A tyrosine on a helix of the target, a CoA-binding domain-containing protein from Bacteroidota, offered a 66-residue minibinder both a ring to lean on and partners for hydrogen bonds. All structures and binding effects described here came from computational prediction, and none from laboratory measurement.

Target sequence: MSKKTLVLGASLKAERYSNIVIHRLRKYNVETVAIGLRPGTIDDVAIDTDLVPYEDVDTVTLYLNPQRQEPYYEYILSLNPNRVIFNPGTENPTFYKKLQNDGVEVEVACTLVMLGTKQY

Starting binder: MSAMRIFIKLLDLLEELREEQEKKGKLTKKEEMILEMLIEMIKENEKEVFKEMRREMREEEEEEEQ

Modelled complex:
Amino acid sequence: MSKKTLVLGASLKAERYSNIVIHRLRKYNVETVAIGLRPGTIDDVAIDTDLVPYEDVDTVTLYLNPQRQEPYYEYILSLNPNRVIFNPGTENPTFYKKLQNDGVEVEVACTLVMLGTKQY
Amino acid sequence: MSAMRIFIKLLDLLEELREEQEKKGKLTKKEEMILEMLIEMIKENEKEVFKEMRREMREEEEEEEQ
């Protein structure tokens, strides 16, 4: 199955991990879409500022702290992903329960490590 | 060199070594030692990377409130 990935919390700042992860996803030929607060382009990936109803998203990787996640709960569920990855600093047990109740896999892990160790 | 830049370089080196393994089917004893060292260095370096990631999540919240 394709690992089409939404990076939620994308940043145009090259020193941010959410920027680096987009470059690394594309390095590994992962189809990537991104949502952030400021429009722009990272590699060949445009940052959308609206809640675009992307189709066939397998993975959502979060670069938002728990409070920033709250407005996105229903949106993320509406995408029907197979998994949601909670990177360091984004851990949210309340959201784990919602995801698990919908049959969505919760992975508490660093996406960059998963990509670099072929565990993605 | 920052923890992030070191981390990415270590991951790239690990990838190169594993690609070599795939091409020739196995690693030499020297390469196996290097692989083990890279894994240990990555695990140690990621402690600082994870701290930095957590700091970014706190800073992004502050930026959004301004």

The binder surrounded that residue, target Tyr17, with Met4, Val49, Glu52, Met53 and Glu56. Its first helix also met target Ile20, Arg24 and Lys27, while its second ran past target Pro88 and set binder Met57 against target Tyr63, Leu64, Gly89 and Thr90. Each variant was built on the best design so far, the current lead, and compared with it.

With E15D+M57I, the binder's engagement with the target was predicted to be preserved. Binder Asp15 kept the glutamate's links to target Lys27 and Tyr28 and added a salt bridge to Arg24. Binder Ile57, however, gave up methionine's contacts with target Leu64 and Gly89. The starting design remained the current lead.

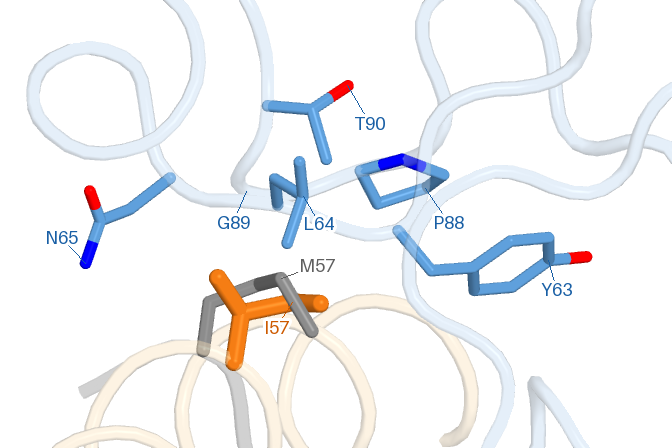
M57I is shown with the old side chain in gray, the new one in orange, and target residues including Tyr63, Asn65 and Thr90 in blue. These views use one predicted model apiece and draw its polar contacts as dashes; the text goes by what most predictions agree on, which may be fewer bonds.

E15D+M53Q+E61Q on the binder: predicted binding went up against the current lead. Binder Asp15 again paired with both target Arg24 and Lys27. Binder Gln53 stayed against target Tyr17 and Pro88 but lost methionine's contact with Cys110, while binder position 61 traded hydrogen bonds with target Asn65 and Arg68 for one with Arg16. No single edit could be credited, and all three were carried forward.

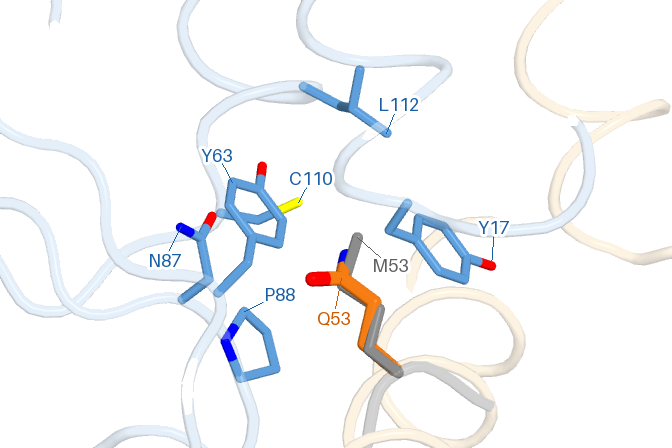
M53Q is shown near target Tyr17, Pro88 and Cys110.

The E22R+E60L variant and the current lead were predicted to bind about equally. Binder position 22 made no lasting target contact with either charge. Binder Leu60 rested on target Arg16, where the glutamate had only grazed Arg68. Neither edit was kept.

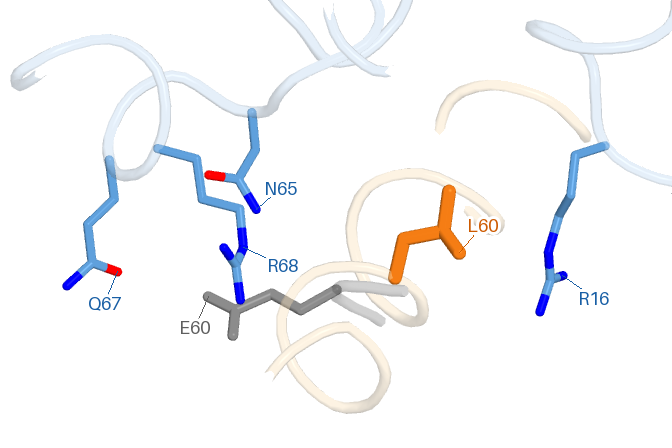
E60L is shown near target Arg16 and Arg68.

R54K+Q66V made computed binding little different, and was set aside. Binder Lys54 still touched target Pro88 but lacked arginine's salt bridge to Glu91, suggesting that this bridge was dispensable. At the binder's tail, Val66 lost only a glancing contact with target Leu37.

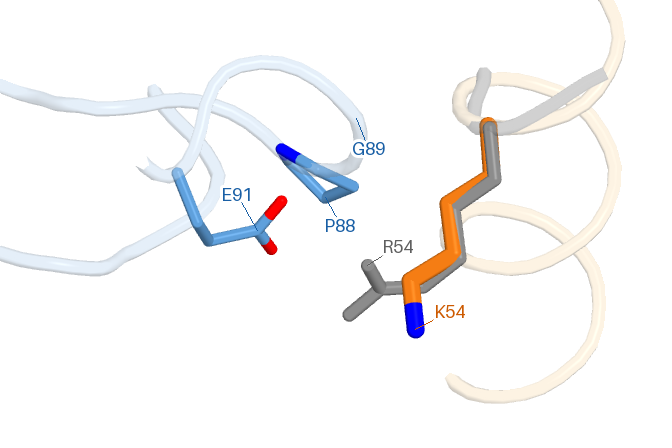
R54K is shown beside target Pro88, Gly89 and Glu91.

Grafting M57Q+E64D onto the current lead left its modelled grip about the same, so the lead stood. Binder Gln57, unbranched and flexible like methionine, covered the same patch and added hydrogen bonds to the backbone of target Tyr63 and Asn65. Shortening binder Glu64 removed its salt bridge to target Lys13.

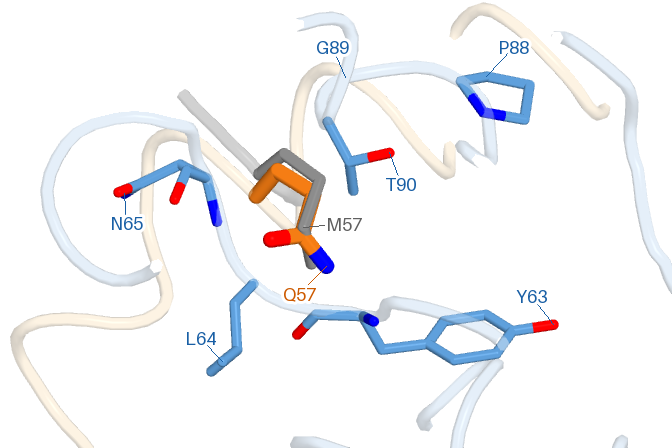
M57Q is shown among target Tyr63, Leu64, Asn65 and Thr90.

When the binder took on F7A+R18Y, its predicted engagement was enhanced. Binder Arg18 had placed a positive charge next to target Lys118, and tyrosine kept the contact without that charge, plausibly relieving repulsion. Binder Ala7 surrendered phenylalanine's contacts with target Leu112 and Val113, while binder Leu11 now reached that leucine. Either edit could have mattered, and both entered the current lead.

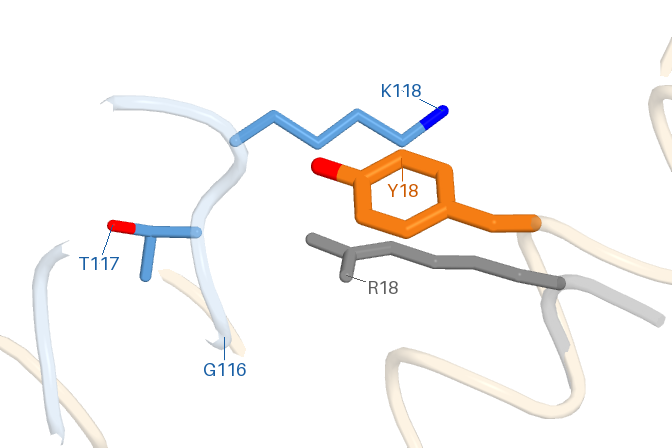
R18Y is shown beside target Gly116, Thr117 and Lys118.

D12E+Y18L+V49T on the binder: computed binding stayed roughly flat, although the binder sat differently. Binder Glu12 lost aspartate's salt bridges to target Arg24 and Lys27, binder position 18 moved from target Lys118 to Thr117, and binder Thr49 touched target Tyr17 as valine had. The edits were dropped.

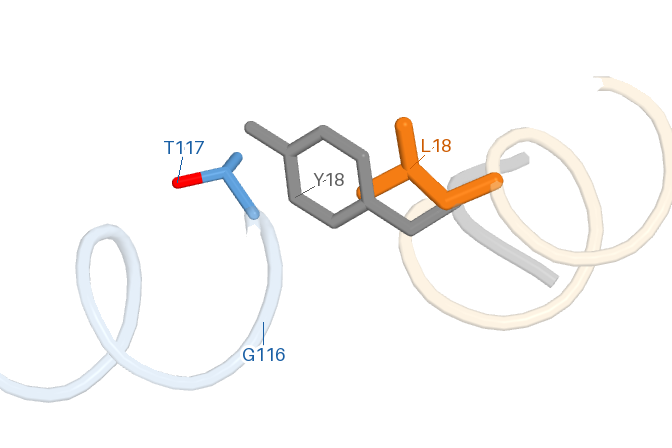
Y18L is shown near target Gly116 and Thr117, with the old binder laid onto the new pose.

Set against the current lead, the F50Y+E56A+M57Y variant was predicted to bind far more weakly. Binder Glu56 had lain against target Arg16 and Tyr17 and hydrogen-bonded to the latter's backbone, none of which alanine could do. Binder Tyr57 lost target Leu64 and Asn65, while binder Tyr50 kept target Pro88 and added Cys110. The lost polar anchor and the rigid ring at binder position 57 were both plausible causes.

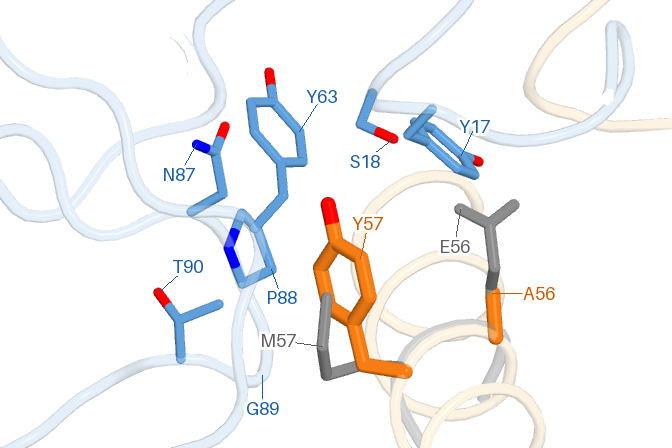
M57Y and E56A are shown with target Tyr17, Tyr63, Gly89 and Thr90.

L11I+E63D made no clear difference to predicted binding. Binder Ile11 retained target Gly116 but not Leu112, and the shorter binder Asp63 retained the salt bridge to target Arg16 but not Lys13. Those contacts appeared expendable, and the current lead stayed.

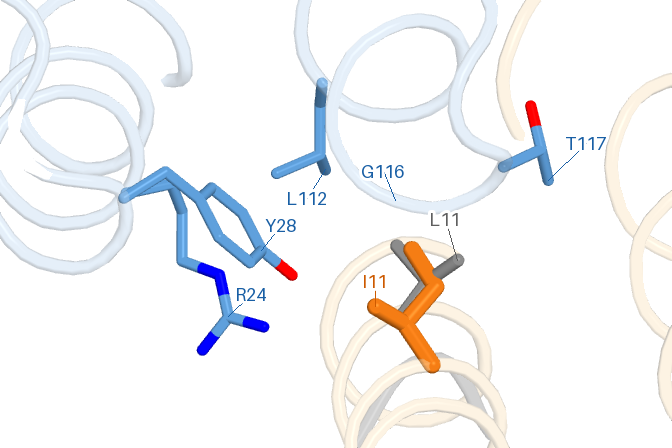
L11I is shown near target Arg24, Leu112 and Gly116.

Grafting F50M+Q53V onto the current lead greatly loosened its modelled grip. Binder position 50 still touched target Pro88, and binder position 53 still touched target Tyr17 and Pro88, so the contacts did not explain the loss. Valine's poor fit to helices was one possible contributor.

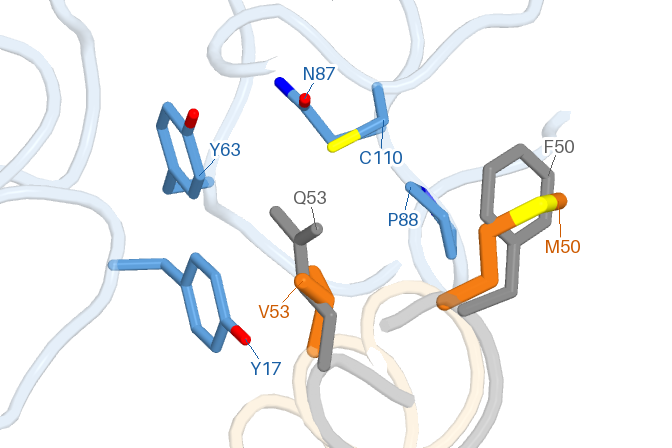
Q53V and F50M are shown with target Tyr17, Pro88 and Cys110.

With I8Y+E52D+Q53V, engagement was predicted to be severely impaired. Binder Asp52 lost glutamate's hydrogen bond and packing with target Tyr17, and binder Val53 left target Tyr17 and Pro88 for Arg16. Binder Tyr8 stayed on target Ile20, but the binder as a whole shifted. A weakened hold on the target tyrosine may have been responsible.

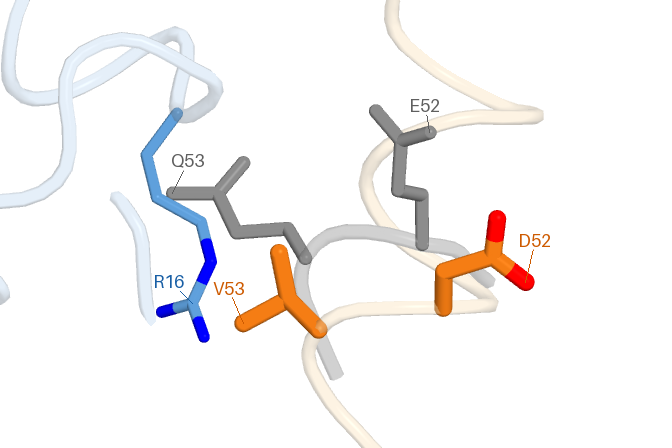
Q53V and E52D are shown near target Arg16, with the old binder laid onto the new pose.

M4R+M57I+E63D on the binder: expected binding was about level with the current lead, which was retained. Binder Arg4 kept methionine's contacts with target Tyr17 and Ile20, presumably through its hydrocarbon stem, and hydrogen-bonded to the backbone of target Glu15. Binder Ile57 lost target Leu64, and binder Asp63 lost the salt bridges to target Lys13 and Arg16.

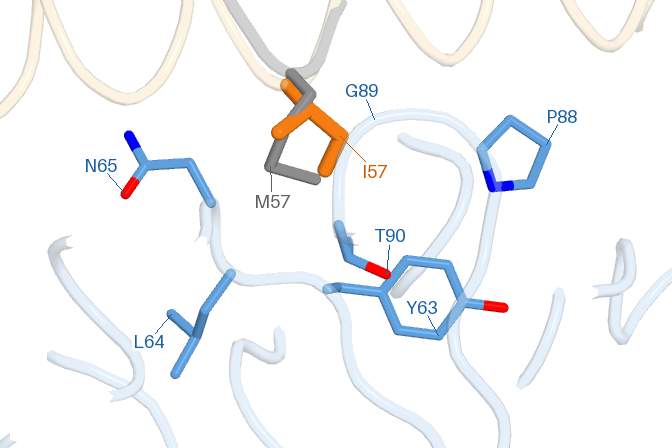
M57I is shown among target Tyr63, Leu64, Gly89 and Thr90.

The E56Q+M57Q variant was computed to bind much like the current lead, and was not adopted. Binder Gln56 preserved glutamate's contacts with target Arg16 and Tyr17 and added a hydrogen bond to the backbone of target Glu15, suggesting that reach and hydrogen bonding mattered more than charge. Binder Gln57 covered methionine's patch except for target Tyr63.

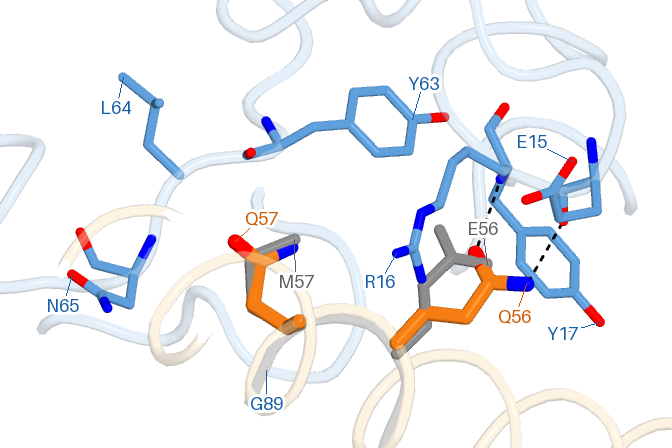
M57Q and E56Q are shown with target Arg16, Tyr17, Leu64 and Asn65.

R54L+Q61N made predicted binding much weaker. Binder Leu54 exchanged the salt bridge to target Glu91 for contact with Asn65. Binder Gln61 had hydrogen-bonded to target Asn65 in the current lead, but the shorter asparagine found no steady partner, and the binder shifted. Since lysine had been tolerated without the bridge, losing that bridge alone seemed an insufficient explanation.

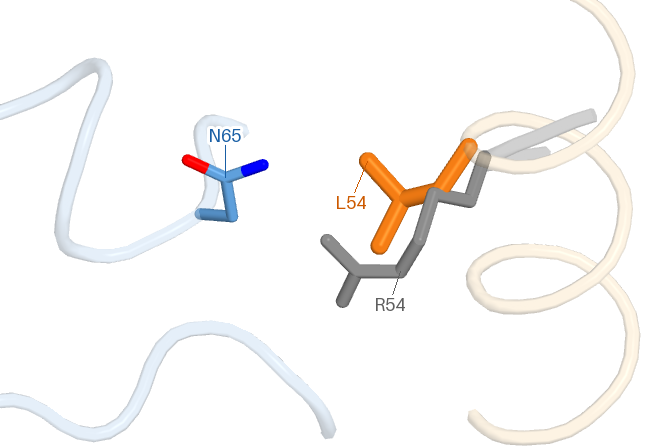
R54L is shown beside target Asn65, with the old binder laid onto the new pose.

Adding I8Y+M57W to the current lead sharply loosened its computed grip. Binder Trp57 touched target Leu64 and Arg68, abandoning Tyr63, Asn65, Gly89 and Thr90 as the binder moved. The ring was perhaps too bulky, although binder Tyr8, which replaced isoleucine against target Ile20, could also have contributed.

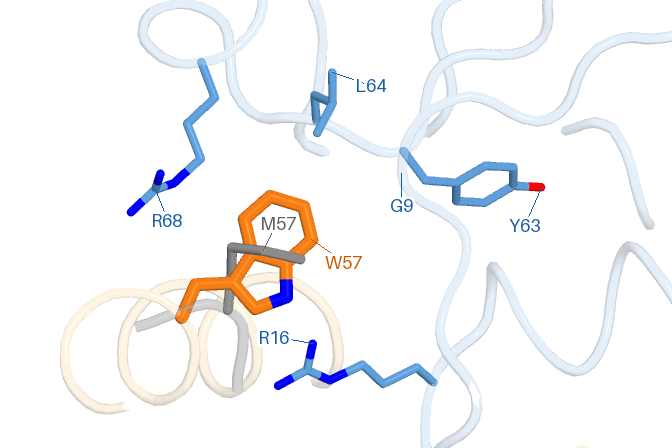
M57W is shown near target Tyr63, Leu64 and Arg68, with the old binder laid onto the new pose.

When the binder took on L14V+R54L+E56F, its predicted engagement was badly impaired. Binder Phe56 lost glutamate's hold on target Tyr17 and merely brushed Arg16. Binder Leu54 again left target Glu91 for Asn65, and binder Val14 only skimmed target Thr117, where leucine had packed. The binder shifted, and no edit could be singled out.

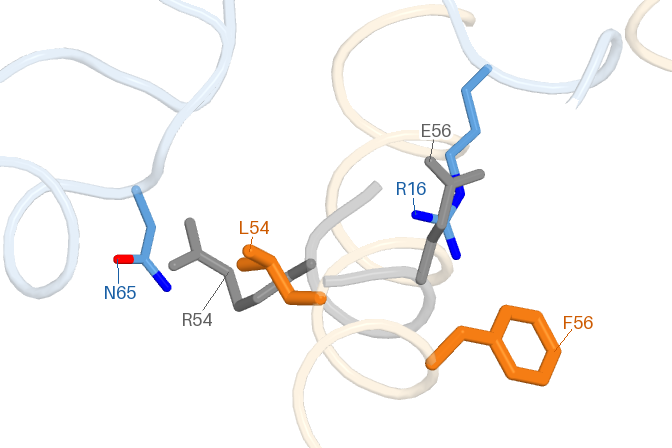
E56F and R54L are shown near target Arg16 and Asn65, with the old binder laid onto the new pose.

The best design overall carried F7A+E15D+R18Y+M53Q+E61Q. It was predicted to bind far better than the starting binder, with a confidently modelled interface.

Final binder: MSAMRIAIKLLDLLDELYEEQEKKGKLTKKEEMILEMLIEMIKENEKEVFKEQRREMREEQEEEEQ

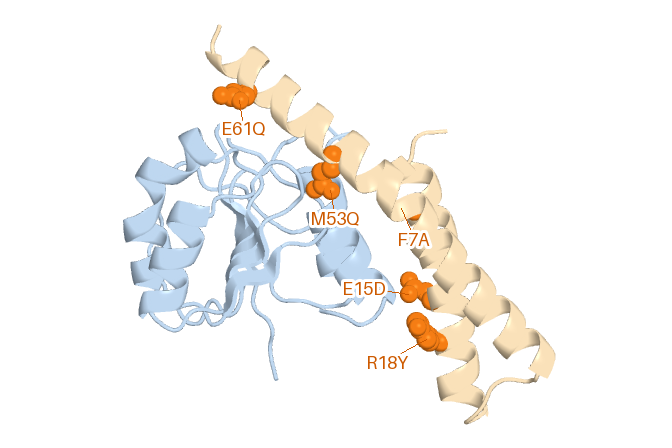
The final complex is shown with the target in pale blue, the binder in pale orange, and side chains that differ from the start as orange spheres.

On the binder's first helix, the predictions favored aspartates at positions 12 and 15 facing target Arg24 and Lys27, and an uncharged residue at 18 beside target Lys118, tested together with a small one at 7. On the second helix, they favored long polar side chains around target Tyr17: glutamate at binder position 52, glutamine at 53, and either at 56. Binder position 57 accepted methionine, glutamine or isoleucine against the patch around target Tyr63 and Thr90. Arginine or lysine suited binder position 54, and glutamine at 61 reached target Asn65.

The predictions disfavored binders with aromatic rings at 8 or 57, valine at 53, leucine at 54, or alanine or phenylalanine at 56. Each came with other edits, so these warnings remained inferences from combinations.